# Shaping a minibinder for an Acinetobacter excinuclease

The target is a protein annotated as an excinuclease from Acinetobacter, or possibly one domain of it. Its binding site centres on strands and neighbouring loops, which offer lysines, asparagines, hydrophobic side chains and exposed backbone.

Target sequence: MLLKKIYLAAVLGLIGASSAYAADEAHDFNFREAVDRAVADGVLDGSVKFYLAGTRSGGKAIARGLVTNKKTNGFGKSAEKACDHVLRSALIQFQNTAKARGANAVTNLVSYYKSNTSKSTTTYECHKGTAIAGVALKGDIVRF

Starting minibinder, with 63 residues and three helices: DDAYMKALVDFLDAVNAKDDSPEGKERLRRAFERFMSLGKDAAPPAMLREATQLYLDAMYGGQ

Predicted structure:
């Protein structure tokens, strides 16, 4: 009974909150700098290259329109730190998928938060609330 | 000791798994319920609100 009452109250509170306001804030951060840091820190092994839409053409497409959507704990962290961490989570997913399927690059990367495409040749979009940060990316895995 | 923080991380891992099978949705539900149980009297209100919105989006919004 207690869990049912807590769940109901949380659902009612969320319905009101989500109909009125978004709790998070959008940030744009430099993509190449973040990827380079992730490689330098050994989080990415460098075998898969990452390219925002409009910055690299070509390659044999192995799969198109792959979406990676990640959330991380951002409580007590700056937007820059939380967003850098959650971007790394998304890039690791793309790296693993690419390697498993014989791709060596991810191209045509766009931000894809809540299915909204946001194209930039220099930045990625991150959304951070008080406690949770999220990055969503859509891109193609290719082989050059 | 922040037991609700560990539960938050476990819940976020379940969200990130994107497992839409019945088993995956059950794991997500259990992780969320565990977080809410541990966090209801300890976690910041904003954390409870954000986790709840994320849960509903993941379970019913097709995330």
């Amino acid at each position: 009974m207690l869990l049912k009452k807590i769940y109901l109250a949380a659902v009612l509170g969320l319905i009101g909150a989500s109909s009125a306001y978004a709790a998070d804030e959008a940030h744009d951060f430099n993509f190449r700098e973040a990827v380079d840091r992730a490689v330098a820190d050994g989080v990415l092994d460098g075998s898969v290259k990452f390219y925002l839409a409009g910055t690299r053409s070509g390659g044999k497409a192995i799969a198109r329109g792959l979406v990676t959507n990640k959330k991380t704990n951002g409580f007590g962290k700056s937007a820059e730190k939380a967003c850098d961490h959650v971007l790394r989570s998304a890039l690791i997913q793309f790296q693993n998928t690419a390697k498993a399927r014989g791709a060596n690059a991810v191209t045509n990367l766009v931000s894809y938060y809540k299915s909204n495409t946001s194209k930039s040749t220099t930045t990625y979009e991150c959304h951070k609330g008080t406690a949770i940060a999220g990055v969503a990316l859509k891109g193609d895995i290719v082989r050059f | 000791d922040d037991a609700y923080m560990k539960a938050l991380v476990d819940f976020l891992d379940a969200v990130n798994a994107k497992d839409d099978s019945p088993e995956g949705k059950e794991r997500l539900r259990r992780a969320f319920e565990r977080f809410m149980s541990l966090g209801k009297d300890a976690a910041p209100p904003a954390m409870l609100r954000e986790a709840t919105q994320l849960y509903l989006d993941a379970m019913y919004g097709g995330q």

Every structure and binding effect here comes from a predictive model, and none is measured. Each round makes replacements in the parent sequence, meaning the best binder so far.

## The helices and the loop beside target Phe75

The first round changes phenylalanine 32, which has no stable target contact, to proline, and leucine 54, which rests against target Lys71 and Ile132, to proline. Which way does predicted affinity move? Sharply downward. No reliable complex emerges, probably because proline disrupts helical hydrogen bonding and both positions lie in helices.

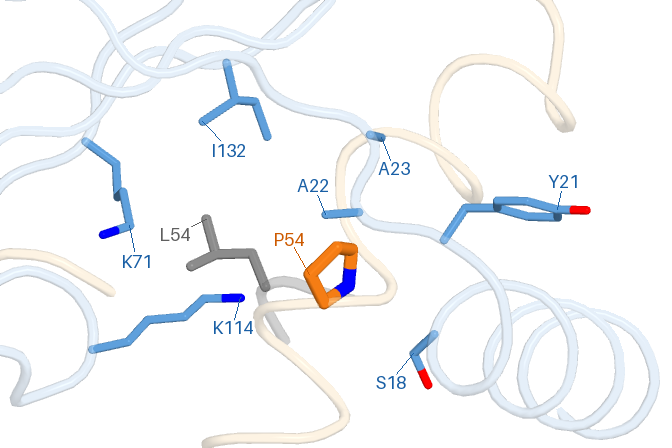
Leucine 54 to proline, overlaid on the parent pose, with the old side chain gray, the new one orange, and target residues including Lys71 and Ile132 blue. Only one of the repeated predictions is pictured each time, with dashes for its possible hydrogen bonds; the text goes by what most predictions agree on, which may be fewer bonds.

Binder Pro44 sits in a loop against target Phe75. Does changing proline 44 to phenylalanine hurt predicted binding? Yes, badly. The binder cannot be placed with confidence, which suggests that the loop needs proline's rigidity or compactness.

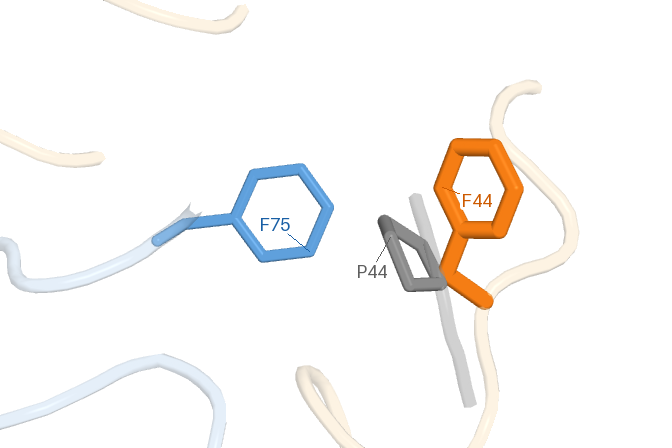
Proline 44 to phenylalanine, overlaid on the parent pose beside target Phe75.

## Helix 2 and the contact with target Asn73

Binder Met36, in helix 2, makes no lasting target contact. Is the methionine 36 to arginine variant predicted to bind more strongly than the parent sequence? Yes, and it becomes the new parent. Arg36 also stays off the target, but the pose shifts: binder Met47 trades target Phe75 for Asn73 and Ile132, and binder Asn16 loses a backbone hydrogen bond to target Lys70. These contacts do not readily explain the gain.

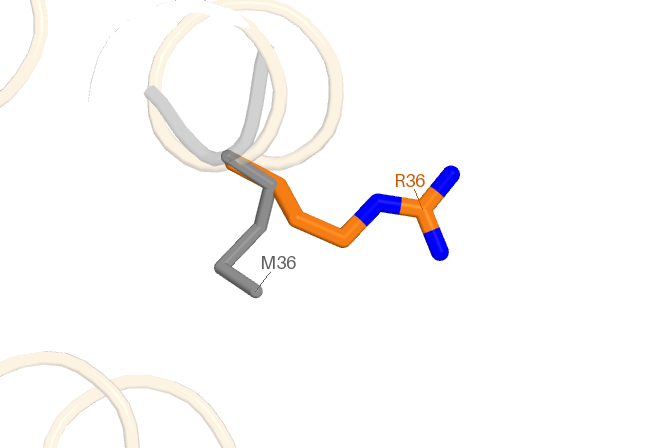
Methionine 36 to arginine, with the old binder overlaid on the new pose and no target residue near enough to draw.

The next round changes valine 9 to aspartate in helix 1 and serine 37 to aspartate in helix 2. Neither old residue steadily touches the target. Where does computed affinity go? Upward, and both replacements are kept. Asp9 hydrogen-bonds to target Asn73, while Asp37 stays off the interface. In the shifted pose, binder Leu12 packs against target Ile132 and binder Met47 returns to target Phe75. Pairing a carboxylate with an amide plausibly helps, though either replacement could contribute.

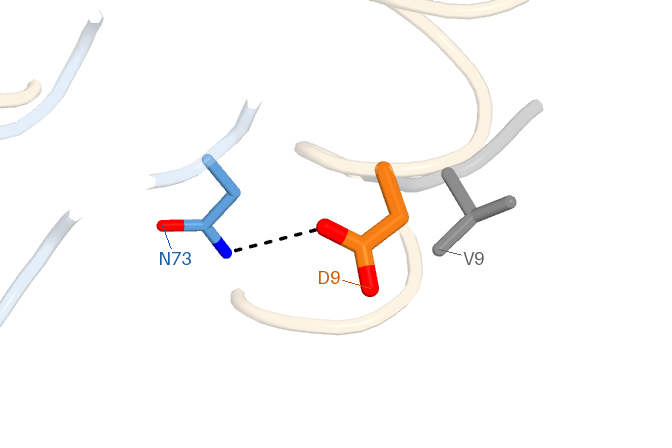
Valine 9 to aspartate beside target Asn73.

## Helix 3 and its approach to the target loops

Binder Glu50, in helix 3, lies along target residues Gly129 to Ile132 and hydrogen-bonds to the backbone of Thr130, Ala131 and Ile132. Does changing glutamate 50 to histidine, along with proline 44 to leucine beside target Phe75, hurt modelled binding? Yes, severely. No dependable pose remains. Histidine probably cannot reproduce the carboxylate's bonds, although losing the proline may matter too.

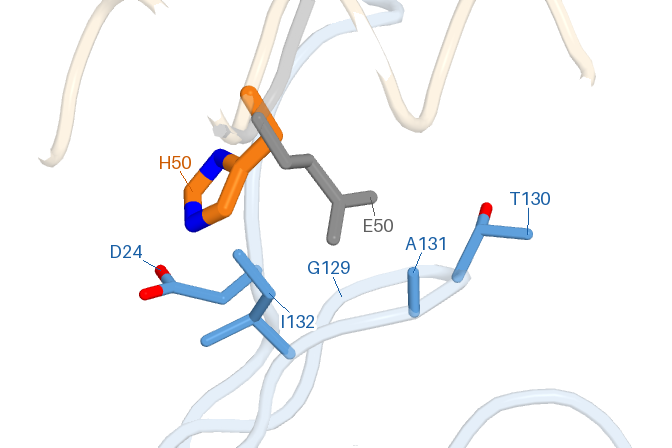
Glutamate 50 to histidine, overlaid on the parent pose near target Asp24 and Gly129 to Ile132.

Suppose we change that backbone-binding glutamate 50 to alanine, and leucine 54, against target Lys71 and Ile132, to aspartate. Is this a stronger predicted binder? No, far weaker. Ala50 only grazes target Ile132, while Asp54 forms a salt bridge with target Lys71 but leaves Ile132. The new charge pair apparently cannot repay the lost hydrogen bonds and packing.

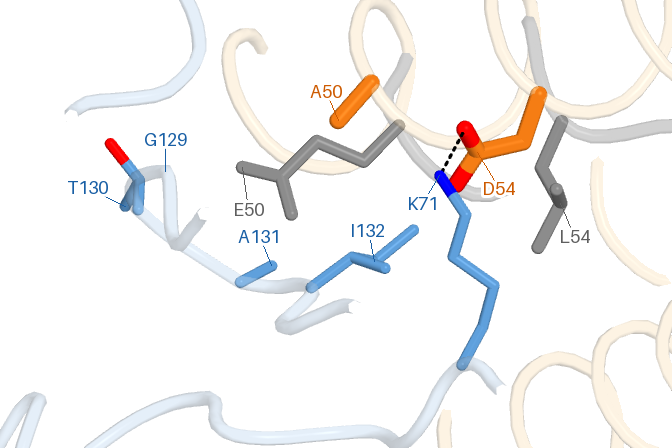
Glutamate 50 to alanine and leucine 54 to aspartate, with target Lys71 and Gly129 to Ile132.

At the same contacts, which way does expected affinity move on changing glutamate 50 to glutamine and leucine 54 to arginine? Steeply downward, leaving no trustworthy pose. Glutamine swaps an acceptor oxygen for a donor group, which may suit the target backbone poorly, and arginine may repel target Lys71. This round cannot separate the two effects.

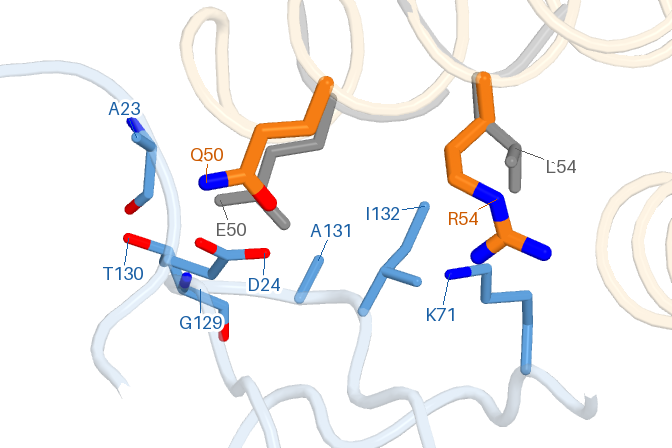
Glutamate 50 to glutamine and leucine 54 to arginine, overlaid on the parent pose near target Lys71 and Gly129 to Ile132.

Binder Val15 in helix 1 brushes target Lys71, and binder Met47 in helix 3 lies against target Phe75 and Ala131. Does changing valine 15 to tyrosine and methionine 47 to leucine hurt predicted binding? Yes, greatly. Tyr15 meets target Lys71, and Leu47 moves to target Ile132. Despite new hydrogen bonds elsewhere, binder Pro44 and Ala46 lose their packing, and binder Glu50 loses its bond to the target's Ala131 backbone. Branched leucine may fit worse than flexible methionine, or tyrosine may tilt the binder.

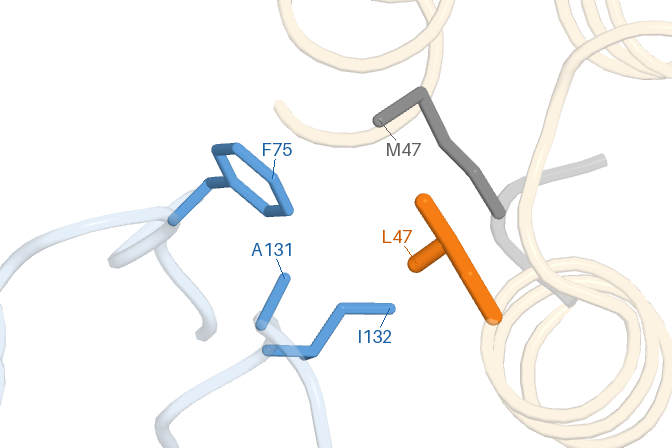
Methionine 47 to leucine among target Phe75, Ala131 and Ile132.

Back at the loop touching target Phe75, is the proline 44 to tryptophan variant a stronger binder in the model? No, weaker. Trp44 still reaches Phe75, but binder Glu50 loses packing against target Ala131 while gaining a hydrogen bond to Thr130. A bulky ring in place of proline may disturb how helix 3 sits.

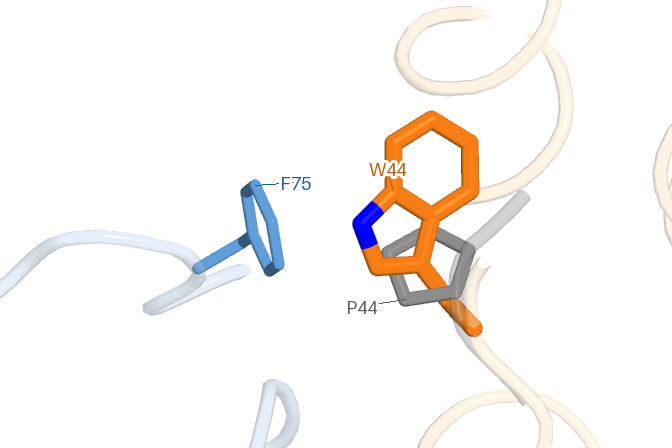
Proline 44 to tryptophan beside target Phe75.

Another round returns arginine 36, away from the target, to methionine, and changes alanine 51, which skims target Ile132 from helix 3, to valine. Where does predicted affinity move? Essentially nowhere, so the parent sequence stays. The pose shifts, yet Val51 still only skims Ile132. Either arginine matters little in this background or valine offsets its loss.

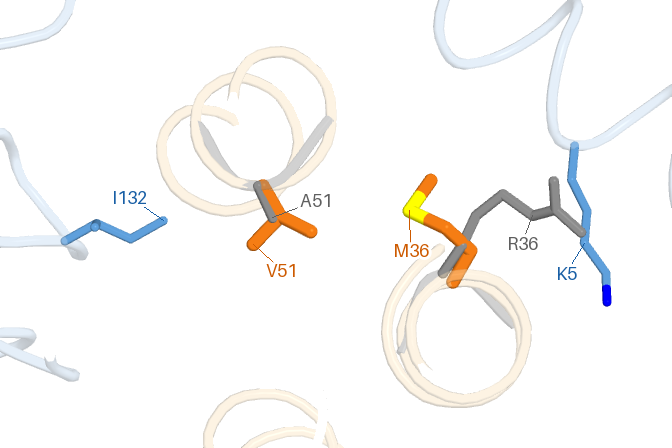
Alanine 51 to valine and arginine 36 to methionine, with the old binder overlaid on the new pose and target Lys5 and Ile132 drawn.

## The amino end of helix 1

Binder Asp2, in the opening loop, has no regular target partner, whereas binder Asp9 bonds to target Asn73. Does changing aspartate 2 to lysine and aspartate 9 to phenylalanine hurt computed binding? Yes, it does. Phe9 touches Asn73 without a hydrogen bond, binder Leu8 loses that same partner, and binder Leu12 loses target Ile132. This fits a useful polar role for Asp9, though Lys2 may share the blame.

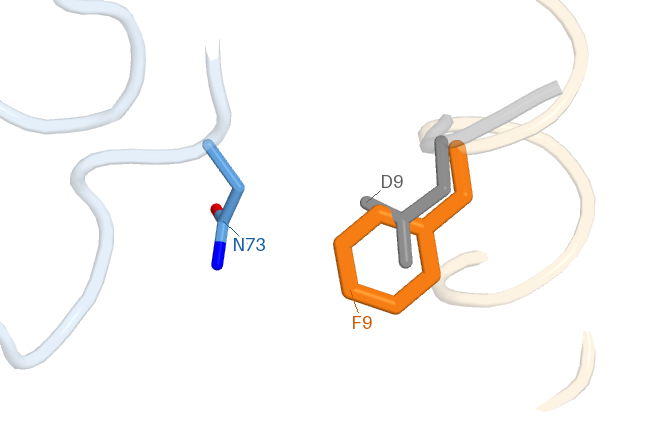
Aspartate 9 to phenylalanine beside target Asn73.

Now we change the noncontacting aspartate 2 to proline, and leucine 8, which leans on target Asn73, to phenylalanine. Is the variant predicted to bind more strongly than the parent sequence? Yes, and both replacements carry forward. Pro2 stays off the target, while Phe8 spans target Asn73, Ala131 and Ile132. The broader ring probably covers more hydrophobic surface, although its effect is not isolated.

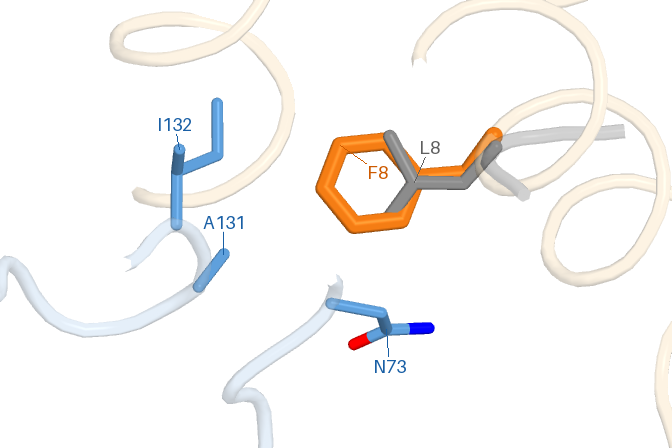
Leucine 8 to phenylalanine with target Asn73, Ala131 and Ile132.

## Around target Lys70 and Lys71

Binder Asn16, in helix 1, rests on target Lys70 and hydrogen-bonds to the backbone of Lys71. Which way does modelled affinity move on changing asparagine 16 to glutamine? Downward. Gln16 keeps both interactions and adds packing against Lys71, but binder Lys18 loses target Asn69. The longer side chain may nudge the neighbouring loop away.

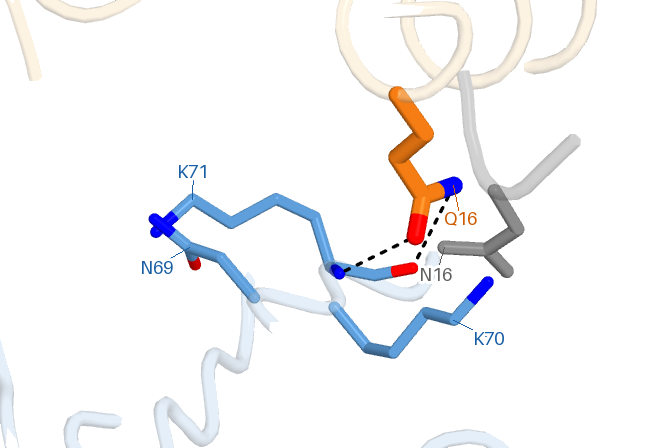
Asparagine 16 to glutamine beside target Asn69, Lys70 and Lys71.

Binder Arg49, in helix 3, touches target Tyr21. Does changing arginine 49 to tyrosine, together with the strand-binding asparagine 16 to glutamate, hurt predicted binding? Yes, it hurts. Yet Glu16 keeps the backbone bond and adds a salt bridge to target Lys70, Tyr49 covers target Tyr21 and Ala22, and further contacts appear elsewhere. The contacts leave this loss unexplained.

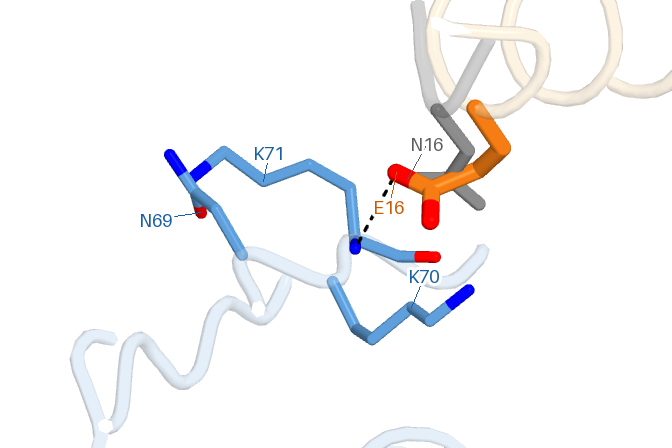
Asparagine 16 to glutamate beside target Asn69, Lys70 and Lys71.

Consider changing lysine 18, a loop residue against target Asn69, to serine, and leucine 54, against target Lys71 and Ile132, to glutamine. Is stronger binding predicted? No, it is about equivalent, and the parent sequence is retained. Ser18 lets go of the target, while Gln54 keeps both of leucine's partners. The Asn69 contact seems dispensable, so its loss alone is unlikely to explain the Gln16 result.

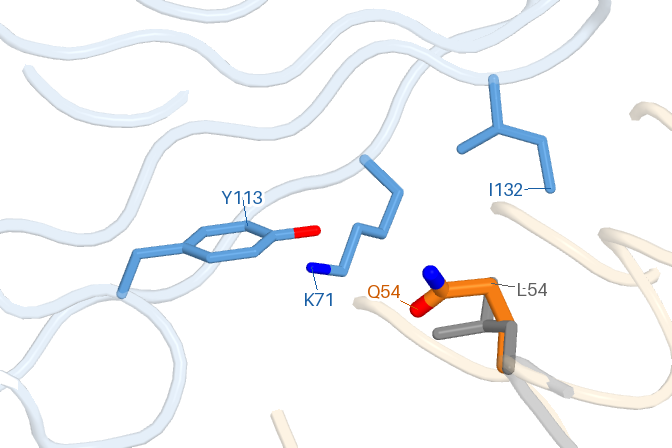
Leucine 54 to glutamine among target Lys71, Tyr113 and Ile132.

Where does expected affinity go when we change asparagine 16, bonded to target Lys71, to tyrosine, and arginine 49, against target Tyr21, to methionine? Far downward. The pose shifts, Tyr16 touches target Lys70 without the backbone bond, and Met49 merely brushes target Ser19. Position 16 may need a short polar side chain, though losing the Tyr21 contact could also count.

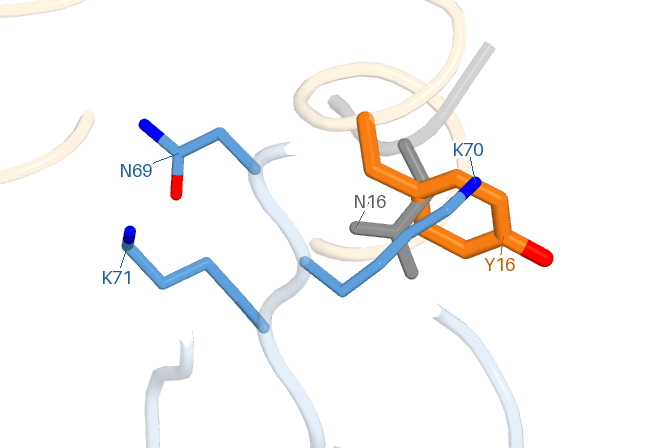
Asparagine 16 to tyrosine beside target Asn69, Lys70 and Lys71.

## The whole interface

The best design comes from the twelfth round and carries Pro2, Phe8, Asp9, Arg36 and Asp37. It is predicted to bind far better than the start, with a confidently modelled interface.

Final sequence: DPAYMKAFDDFLDAVNAKDDSPEGKERLRRAFERFRDLGKDAAPPAMLREATQLYLDAMYGGQ

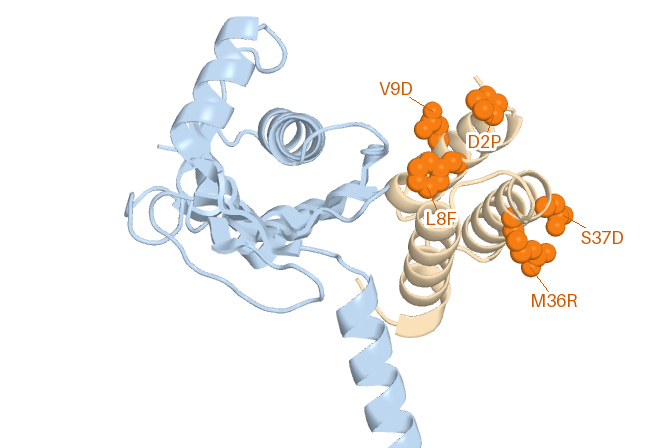
The final complex, with the target pale blue, the binder pale orange, and side chains that differ from the start as orange spheres.

The predictions favor a binder that pairs the target's exposed backbone with well-sized polar groups: glutamate at 50 for target Thr130 to Ile132, and asparagine at 16 for target Lys71. Every variant lacking Glu50 fares far worse, although each carries a second replacement. In helix 1, the favored combination is an aromatic Phe8 and an aliphatic Leu12 over target Asn73 and Ile132, with Asp9 accepting a hydrogen bond from Asn73.

Elsewhere, the predictions favor compact Pro44 and flexible Met47 against target Phe75, with Ala46 retained against target Thr130 and Arg49 against target Tyr21. Binder position 54 appears to suit an uncharged side chain that reaches target Ile132, such as leucine or glutamine. The predictions argue against prolines within helices, large rings at 44 and longer residues at 16, and against trusting a new salt bridge to improve a design.